# Nanobody substitutions at a helical site on an HPt domain

This site poses a problem of mixed chemistry. Its largely helical surface sets aliphatic and aromatic side chains beside acidic ones, so a binder must cover nonpolar patches without stranding the neighboring carboxylates. The target is an HPt domain-containing protein from Nereida, possibly one domain of it, and the binder is a 113-residue nanobody. Nothing here is measured: all structures and effects on binding are computed predictions.

Target sequence: MIDWAQVRALQSDVGDEIFDEVVKIFDIETRGLIGALEGSTTDAERSKIAHGIRGSAVNFGMSDVVEAAKQIEQQPENVAHVATLRQAYDSTIDVFLTNLGAKRLNQEFG

Starting nanobody: QVQLVESGGGLVQPGRSLRLSCAASGYLFSIFGKAWYRQAPGKQRELVASINQVDITDYADSVKGRFTISRDNGKNTVYLQMNSLKPEDTAVYYCNVGDLSYWGQGTQVTVSS

A model of the two together, with the target as the first chain:
């Protein structure tokens, strides 16, 4: 689920001109962290990476990604949670980008 | 709007130390990695040090062992501790968040005998 009030606050804070760059970089970095998480070999490493993902996802209003990352932090030994996070992110980023296009149109009419 | 404010530069003798600070506004500090870049006159801007969201750091070879990047989430601030300064460290230093295309005015560091 996406907290669009949080997304709008972020957009207002960074400004419309760089917001697309901010979103693009977030996606690249988050996919990189998920890849590192999938390749991780220790509980400490998994917990640390998941913590970083959770912090970023909070600011983008991605509550399902936040919750999946929290489960890894709480149970880093359970590697099945990593697949859950990947699926949550893949689903959420697709919805986010689709609705972000619709939000731009609404801003122009607002 | 994005706001990055660098401070802590100055004129110092070789071998001395300086600590640079960068205050970041808004949500950017908590989202992305941070970096210090520098640009000497007539040179391209170059990466000096970086720290990502999980506190993994990296350094340019020319500053390894002398410079330390760190952050304070409670103050929305990233630091560069610069020890054993050399004349070749003379430059304007800029902080950056997320490798975004936004840059502040920077802070001048001059190392001169």
């Amino acid at each position: 689920m996406i907290d669009w009030a949080q997304v709008r606050a972020l957009q207002s804070d960074v400004g419309d001109e760089i917001f697309d760059e901010v979103v693009k970089i977030f996606d690249i970095e988050t996919r990189g962290l998920i890849g590192a998480l999938e390749g991780s070999t220790t509980d400490a490493e998994r917990s640390k990476i998941a913590h970083g993902i959770r912090g970023s996802a909070v600011n983008f209003g991605m509550s399902d990604v936040v919750e999946a990352a929290k489960q890894i932090e709480q149970q880093p030994e359970n590697v099945a949670h990593v697949a859950t996070l990947r699926q949550a992110y893949d689903s959420t980023i697709d919805v986010f980008l689709t609705n972000l296009g619709a939000k731009r149109l609404n801003q122009e009419f607002g | 709007q994005v706001q990055l404010v660098e401070s802590g530069g100055g004129l110092v003798q070789p071998g001395r130390s300086l600590r640079l600070s960068c205050a970041a506004s808004g949500y950017l500090f908590s989202i992305f990695g941070k970096a210090w870049y520098r640009q000497a006159p007539g040179k391209q801007r170059e990466l000096v040090a970086s720290i990502n969201q999980v506190d993994i750091t990296d350094y340019a070879d020319s500053v390894k062992g002398r410079f330390t990047i760190s952050r304070d989430n409670g103050k929305n601030t990233v630091y560069l501790q610069m020890n054993s300064l050399k004349p070749e460290d003379t430059a304007v230093y800029y902080c950056n968040v997320g490798d975004l295309s936004y840059w502040g005015q920077g802070t001048q560091v001059t190392v001169s005998s």

Numbering is sequential along each chain and follows no antibody scheme. Every substitution is in the binder, and each variant is built on the running best and compared with it.

## CDR1 at the center of the site

Next to the running best, here the starting design, the variant with isoleucine 31 to phenylalanine and phenylalanine 32 to proline is predicted to bind worse. It has no reliable pose and is dropped. Originally, binder Ile31 rests against target Leu10, Asn59 and Phe60, while binder Phe32 covers target Val22, Ile25, Phe26 and Glu29. Added bulk or proline's constrained backbone could disturb this arrangement.

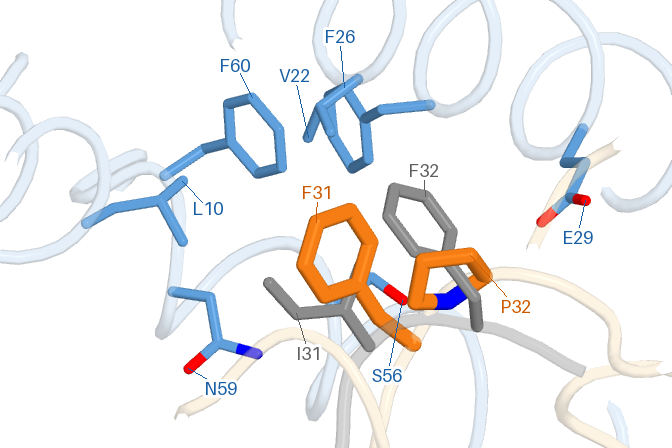
Isoleucine 31 to phenylalanine and phenylalanine 32 to proline near target Leu10, Phe26 and Phe60, with old side chains gray, new ones orange and target residues blue. These views use one predicted model apiece and draw its polar contacts as dashes; the text follows the consensus of the predictions, so the two can differ.

In the computational screen, serine 30 to arginine with aspartate 99 to glutamate is predicted to leave binding about unchanged. Binder Ser30 hydrogen-bonds to target Asn59, whereas arginine only grazes target Ser56. Either acid at CDR3 position 99 just brushes target Glu21 and Ile25. The serine's bond appears dispensable, and neither substitution is kept.

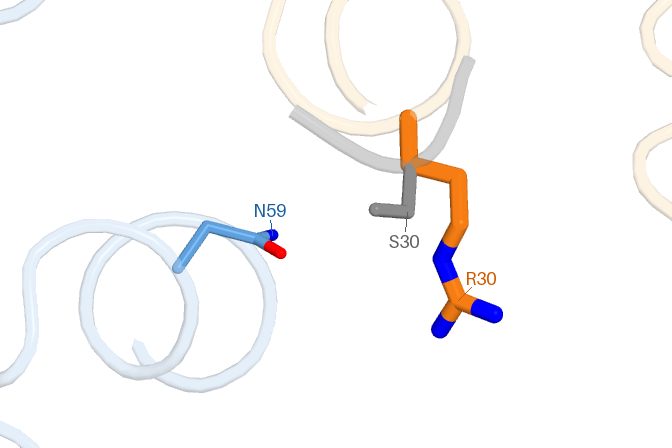
Serine 30 to arginine beside target Asn59.

## CDR2 and the patch around target Leu33

If serine 30 to glutamine and valine 54 to isoleucine go ahead, the running best is expected to be outperformed. Binder Val54 contacts target Lys48; isoleucine keeps the backbone hydrogen bond there and also reaches target Leu33 and Ile49. Binder Gln30 gives up the bond to target Asn59. Elsewhere, binder Ile31 gains target Phe26, and binder Tyr27 loses its backbone bond to target Asp13. Wider nonpolar contact plausibly helps, although the substitutions are not separated here. Both carry forward.

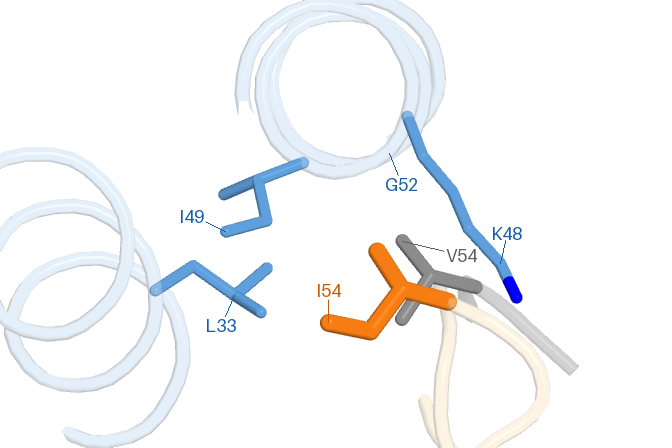
Valine 54 to isoleucine near target Leu33, Lys48 and Ile49.

Where isoleucine 54 to tryptophan is made, predicted affinity drops sharply. No dependable pose remains to replace the isoleucine's fit against target Leu33, Lys48 and Ile49. The rigid indole is probably too large for this patch, so Ile54 stays.

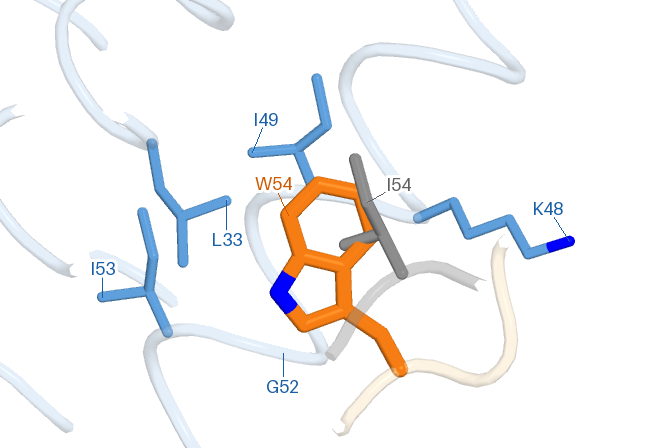
Isoleucine 54 to tryptophan near target Leu33, Lys48, Ile49 and Ile53.

## The face bearing target Glu21 and Glu29

With leucine 28 to valine, phenylalanine 32 to leucine and glycine 33 to serine in place, modelled binding rises. Binder Gly33 scarcely meets target Glu29, but serine hydrogen-bonds to it, with both a backbone and a side-chain bond. Binder Leu32 retains target Ile25 and Phe26 while releasing Val22 and Glu29. Binder Val28 makes only glancing contacts where leucine lay against target Val14 and Val22, and binder Tyr27 recovers its bond to target Asp13. Giving the carboxylate a polar partner may outweigh the lost packing, but credit belongs to the set, which carries forward.

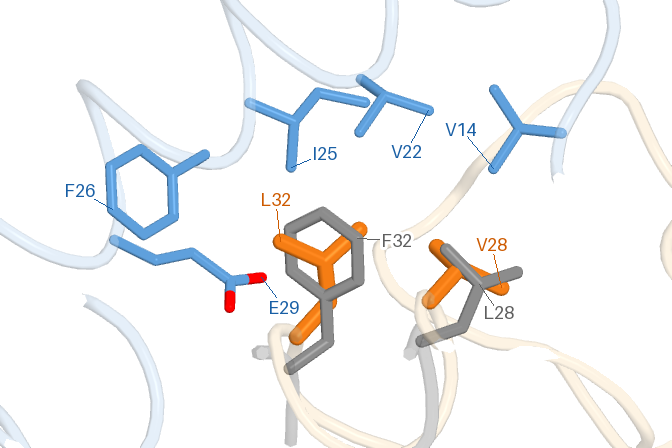
Phenylalanine 32 to leucine and leucine 28 to valine near target Val14, Val22, Ile25 and Phe26.

Next to the running best, the variant with serine 33 to asparagine and glutamine 53 to histidine is predicted to bind far worse. Both original binder residues hydrogen-bond to target Glu29, and Gln53 also lies against target Leu33. Changing both may upset the geometry around the carboxylate, though no trustworthy pose is available to show it. The pair is discarded.

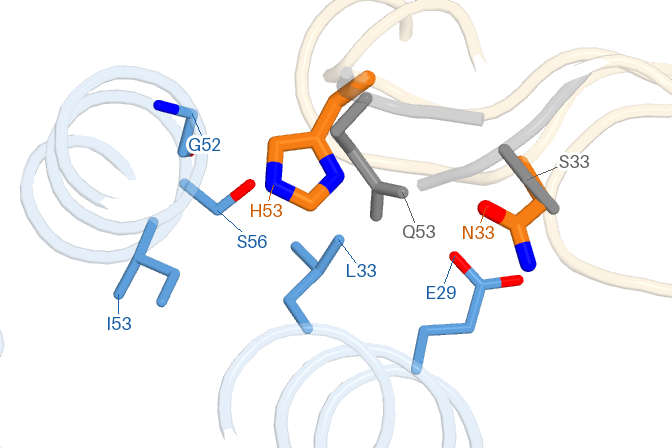
Glutamine 53 to histidine and serine 33 to asparagine near target Glu29 and Leu33, with the variant laid onto the earlier design's pose.

Aspartate 99 to glutamate, now screened alone, is predicted to make little difference to binding. Both side chains merely skim target Glu21 and Ile25, so the extra methylene apparently finds nothing to engage. Asp99 remains.

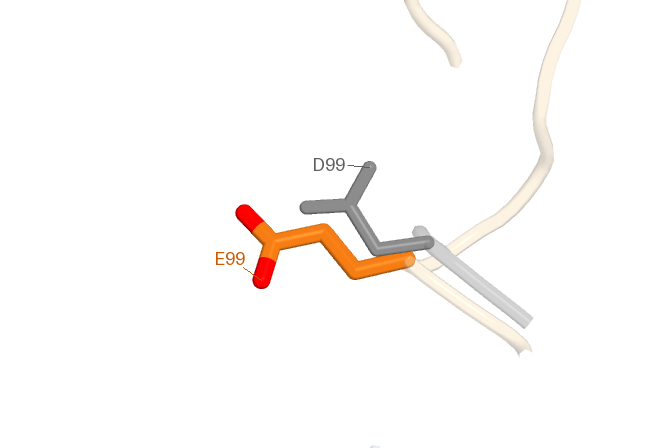
Aspartate 99 to glutamate, with no target residue close enough to be drawn.

If isoleucine 31 to glycine and serine 33 to asparagine go ahead, the running best is expected to remain much the better binder. Binder Asn33 preserves the hydrogen bonds to target Glu29. Glycine, however, abandons the isoleucine's packing against target Leu10, Phe26 and Phe60, and binder Tyr27 loses target Ala9 and Asp13. The missing hydrophobic side chain is the likelier cause, though it is not isolated. Neither substitution is retained.

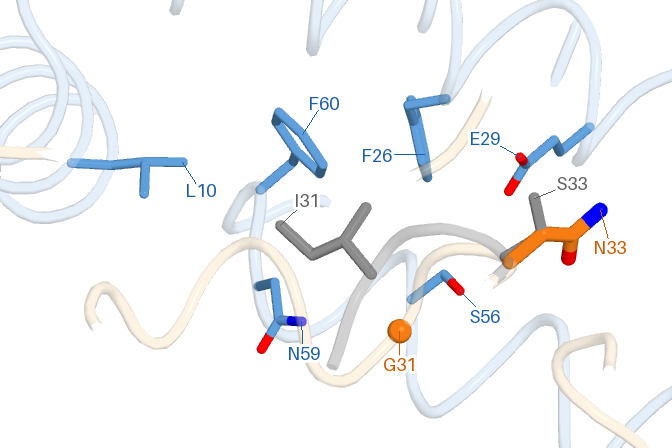
Isoleucine 31 to glycine and serine 33 to asparagine near target Leu10, Phe26, Glu29 and Phe60.

Where leucine 32 to methionine, leucine 100 to tyrosine and serine 101 to arginine are combined, computed affinity falls steeply. In the running best, binder Leu32 covers target Ile25 and Phe26, binder Leu100 lies along target Glu21, Val22 and Ile25, and binder Ser101 hydrogen-bonds to that glutamate. The variant has no credible pose, so the cause cannot be assigned, and it is set aside.

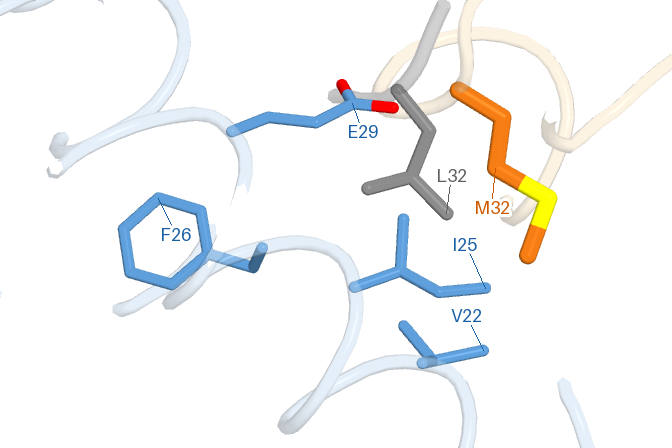
Leucine 32 to methionine near target Val22, Ile25, Phe26 and Glu29.

With glycine 98 to tryptophan and serine 101 to asparagine in place, predicted binding falls substantially. Despite its size, binder Trp98 only skirts target Ile25 and Glu29, as glycine does. Binder Asn101 loses the serine's bonds to target Glu21 and finds no stable partner. Binder Ile31 trades packing on target Phe26 for Ser56, and binder Val28 gains target Val14. Leaving the glutamate unpaired may be costly; the running best stands.

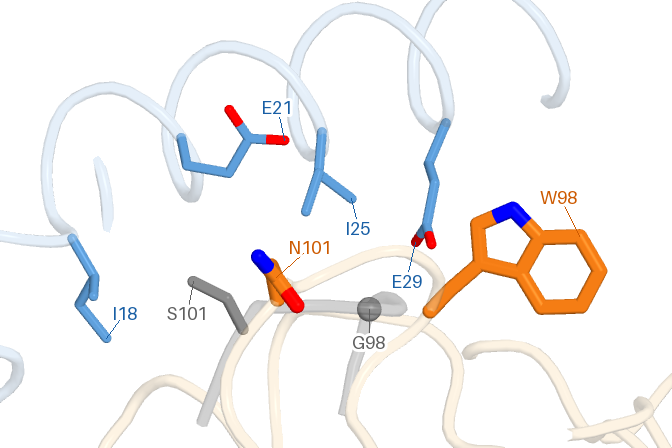
Glycine 98 to tryptophan and serine 101 to asparagine near target Glu21, Ile25 and Glu29.

## The nonpolar contacts and the edge at target Asn59

Next to the running best, the leucine 32 to valine variant is predicted to bind far worse. Valine keeps target Ile25 but meets Glu29 in place of Phe26. The shorter, beta-branched side chain seems unable to reach the aromatic ring, and Leu32 is retained.

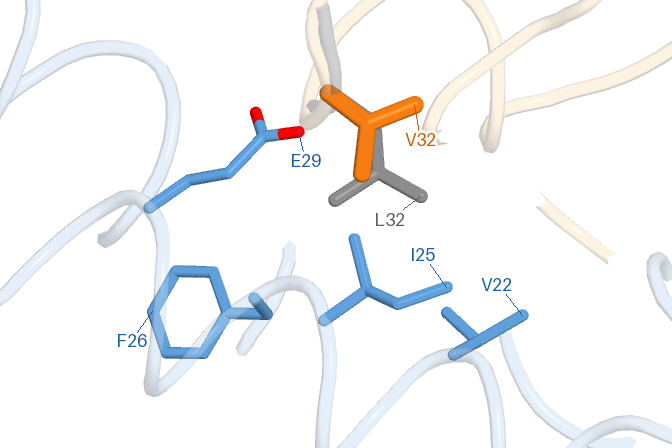
Leucine 32 to valine near target Ile25, Phe26 and Glu29.

In the screen, reverting isoleucine 54 to valine is predicted to weaken binding. Valine holds target Leu33 and the backbone bond to Lys48, but packs against that lysine instead of Ile49. Binder Leu100 also loses target Ile25. This single substitution supports a contribution from isoleucine to the earlier paired gain, probably through its longer reach. Ile54 stays.

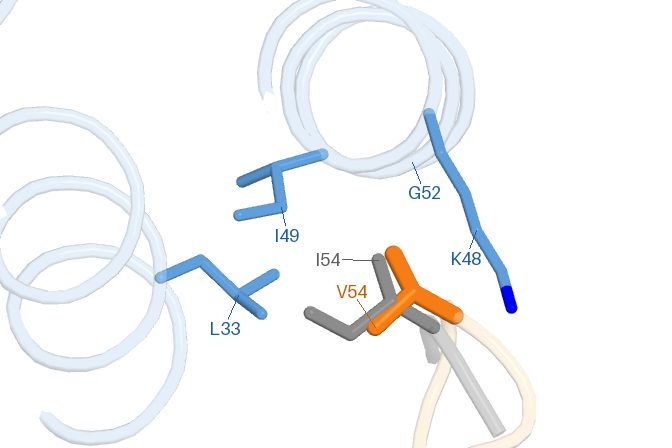
Isoleucine 54 to valine near target Leu33, Lys48 and Ile49.

If glycine 26 to tyrosine goes ahead, the running best is expected to be surpassed. Binder Gly26 hardly touches target Asp13, whereas tyrosine hydrogen-bonds to target Asn59. Binder Tyr27 loses its backbone bond to target Asp13, and binder Ile31 exchanges its backbone bond to target Ser56 for packing. A long side chain with a polar tip seems to put an underused position to work, and Tyr26 carries forward.

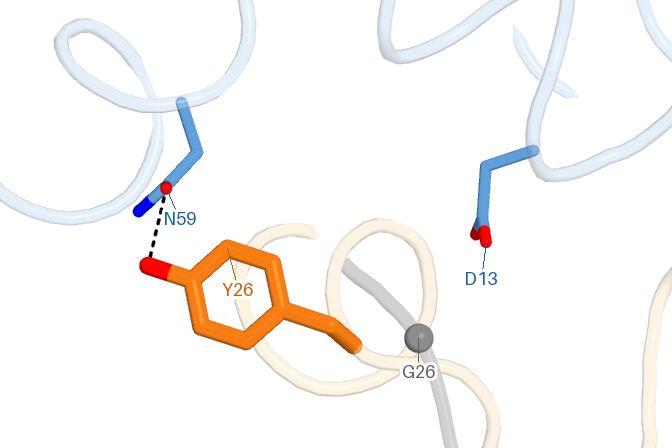
Glycine 26 to tyrosine near target Asp13 and Asn59.

Where tyrosine 27 to phenylalanine and leucine 32 to alanine are made, modelled affinity declines markedly. Binder Phe27 keeps target Leu10 but leaves Ala9 and Asp13 for Asn59, while binder Ala32 gives up the packing against target Ile25 and Phe26. Binder Ile31 shifts from target Leu10 and Ser56 to Val22, and binder Leu100 loses target Ile18. A new bond from binder Gln53 to target Ser56 apparently cannot compensate. The alanine result resembles that for valine, though Phe27 may contribute, and both substitutions are dropped.

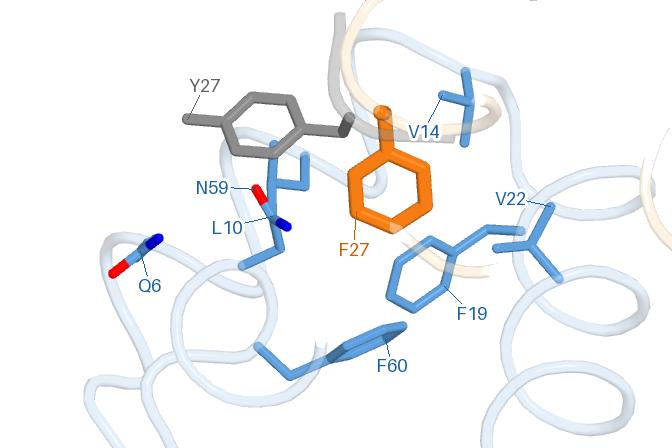
Tyrosine 27 to phenylalanine near target Leu10, Val14, Asn59 and Phe60.

With leucine 32 to tryptophan in place, predicted binding is much weaker, and no convincing pose emerges. The space beside target Ile25 and Phe26 accommodates leucine and the starting phenylalanine, but an indole probably overfills it. Leu32 remains.

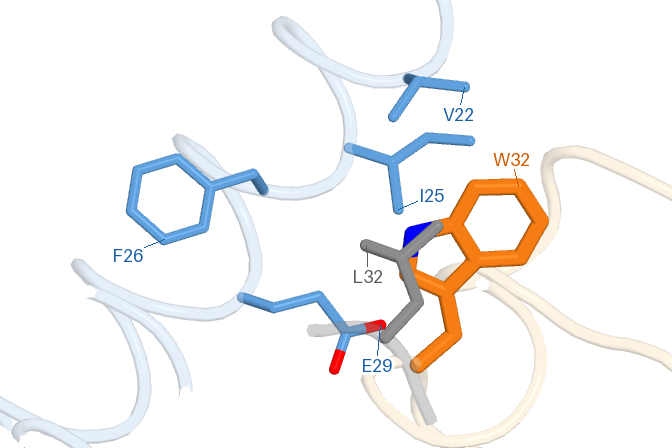
Leucine 32 to tryptophan near target Val22, Ile25 and Phe26.

Next to the running best, the variant with tyrosine 27 to phenylalanine, isoleucine 31 to tyrosine and leucine 32 to asparagine is predicted to bind far worse. The pose shifts. Binder Tyr31 leaves the hydrophobic patch for target His51, Gly52 and Gly55, binder Asn32 turns from target Ile25 and Phe26 to bond with Glu29, and Phe27 only grazes target Asn59. Binder Val28 and Phe29 take up some nonpolar contacts, but binder Tyr26 and Gln53 lose their hydrogen bonds. The new contacts seem a poor exchange, and the variant is not kept.

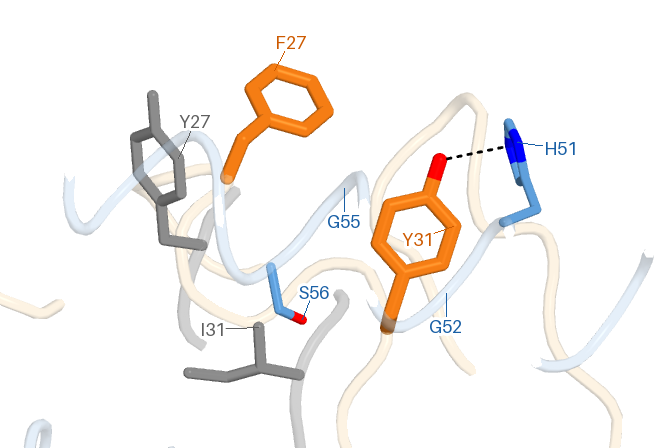
Isoleucine 31 to tyrosine and tyrosine 27 to phenylalanine with target His51, Gly52, Gly55 and Ser56, the old binder laid onto the new pose.

## The interface as a whole

The best design carries Tyr26, Val28, Gln30, Leu32, Ser33 and Ile54. It is predicted to bind far better than the start, with a confidently modelled interface.

Final nanobody: QVQLVESGGGLVQPGRSLRLSCAASYYVFQILSKAWYRQAPGKQRELVASINQIDITDYADSVKGRFTISRDNGKNTVYLQMNSLKPEDTAVYYCNVGDLSYWGQGTQVTVSS

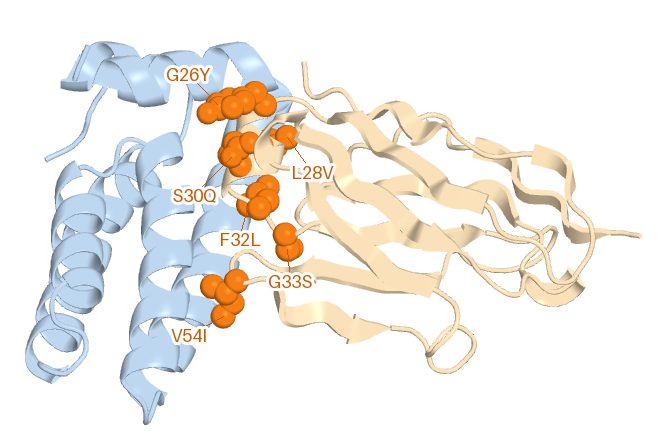
The final complex, with the target pale blue, the binder pale orange and side chains that differ from the start as orange spheres.

The predictions favor medium-sized hydrophobic side chains on the nonpolar patches: binder Ile31 against target Leu10, Phe26 and Phe60, Leu32 against target Ile25 and Phe26, and Ile54 against target Leu33 and Ile49. Binder Tyr27 and Leu100 extend this cover, although neither is varied alone.

Around these, the favored design supplies neutral hydrogen-bonding groups: binder Ser33 and Gln53 for target Glu29, Ser101 for target Glu21, and Tyr26 for target Asn59. Positions 30 and 99 appear more permissive. The predictions argue against either valine or tryptophan at positions 32 and 54, and against combinations that uncover target Phe26 or leave target Glu21 without its hydrogen-bonding partner.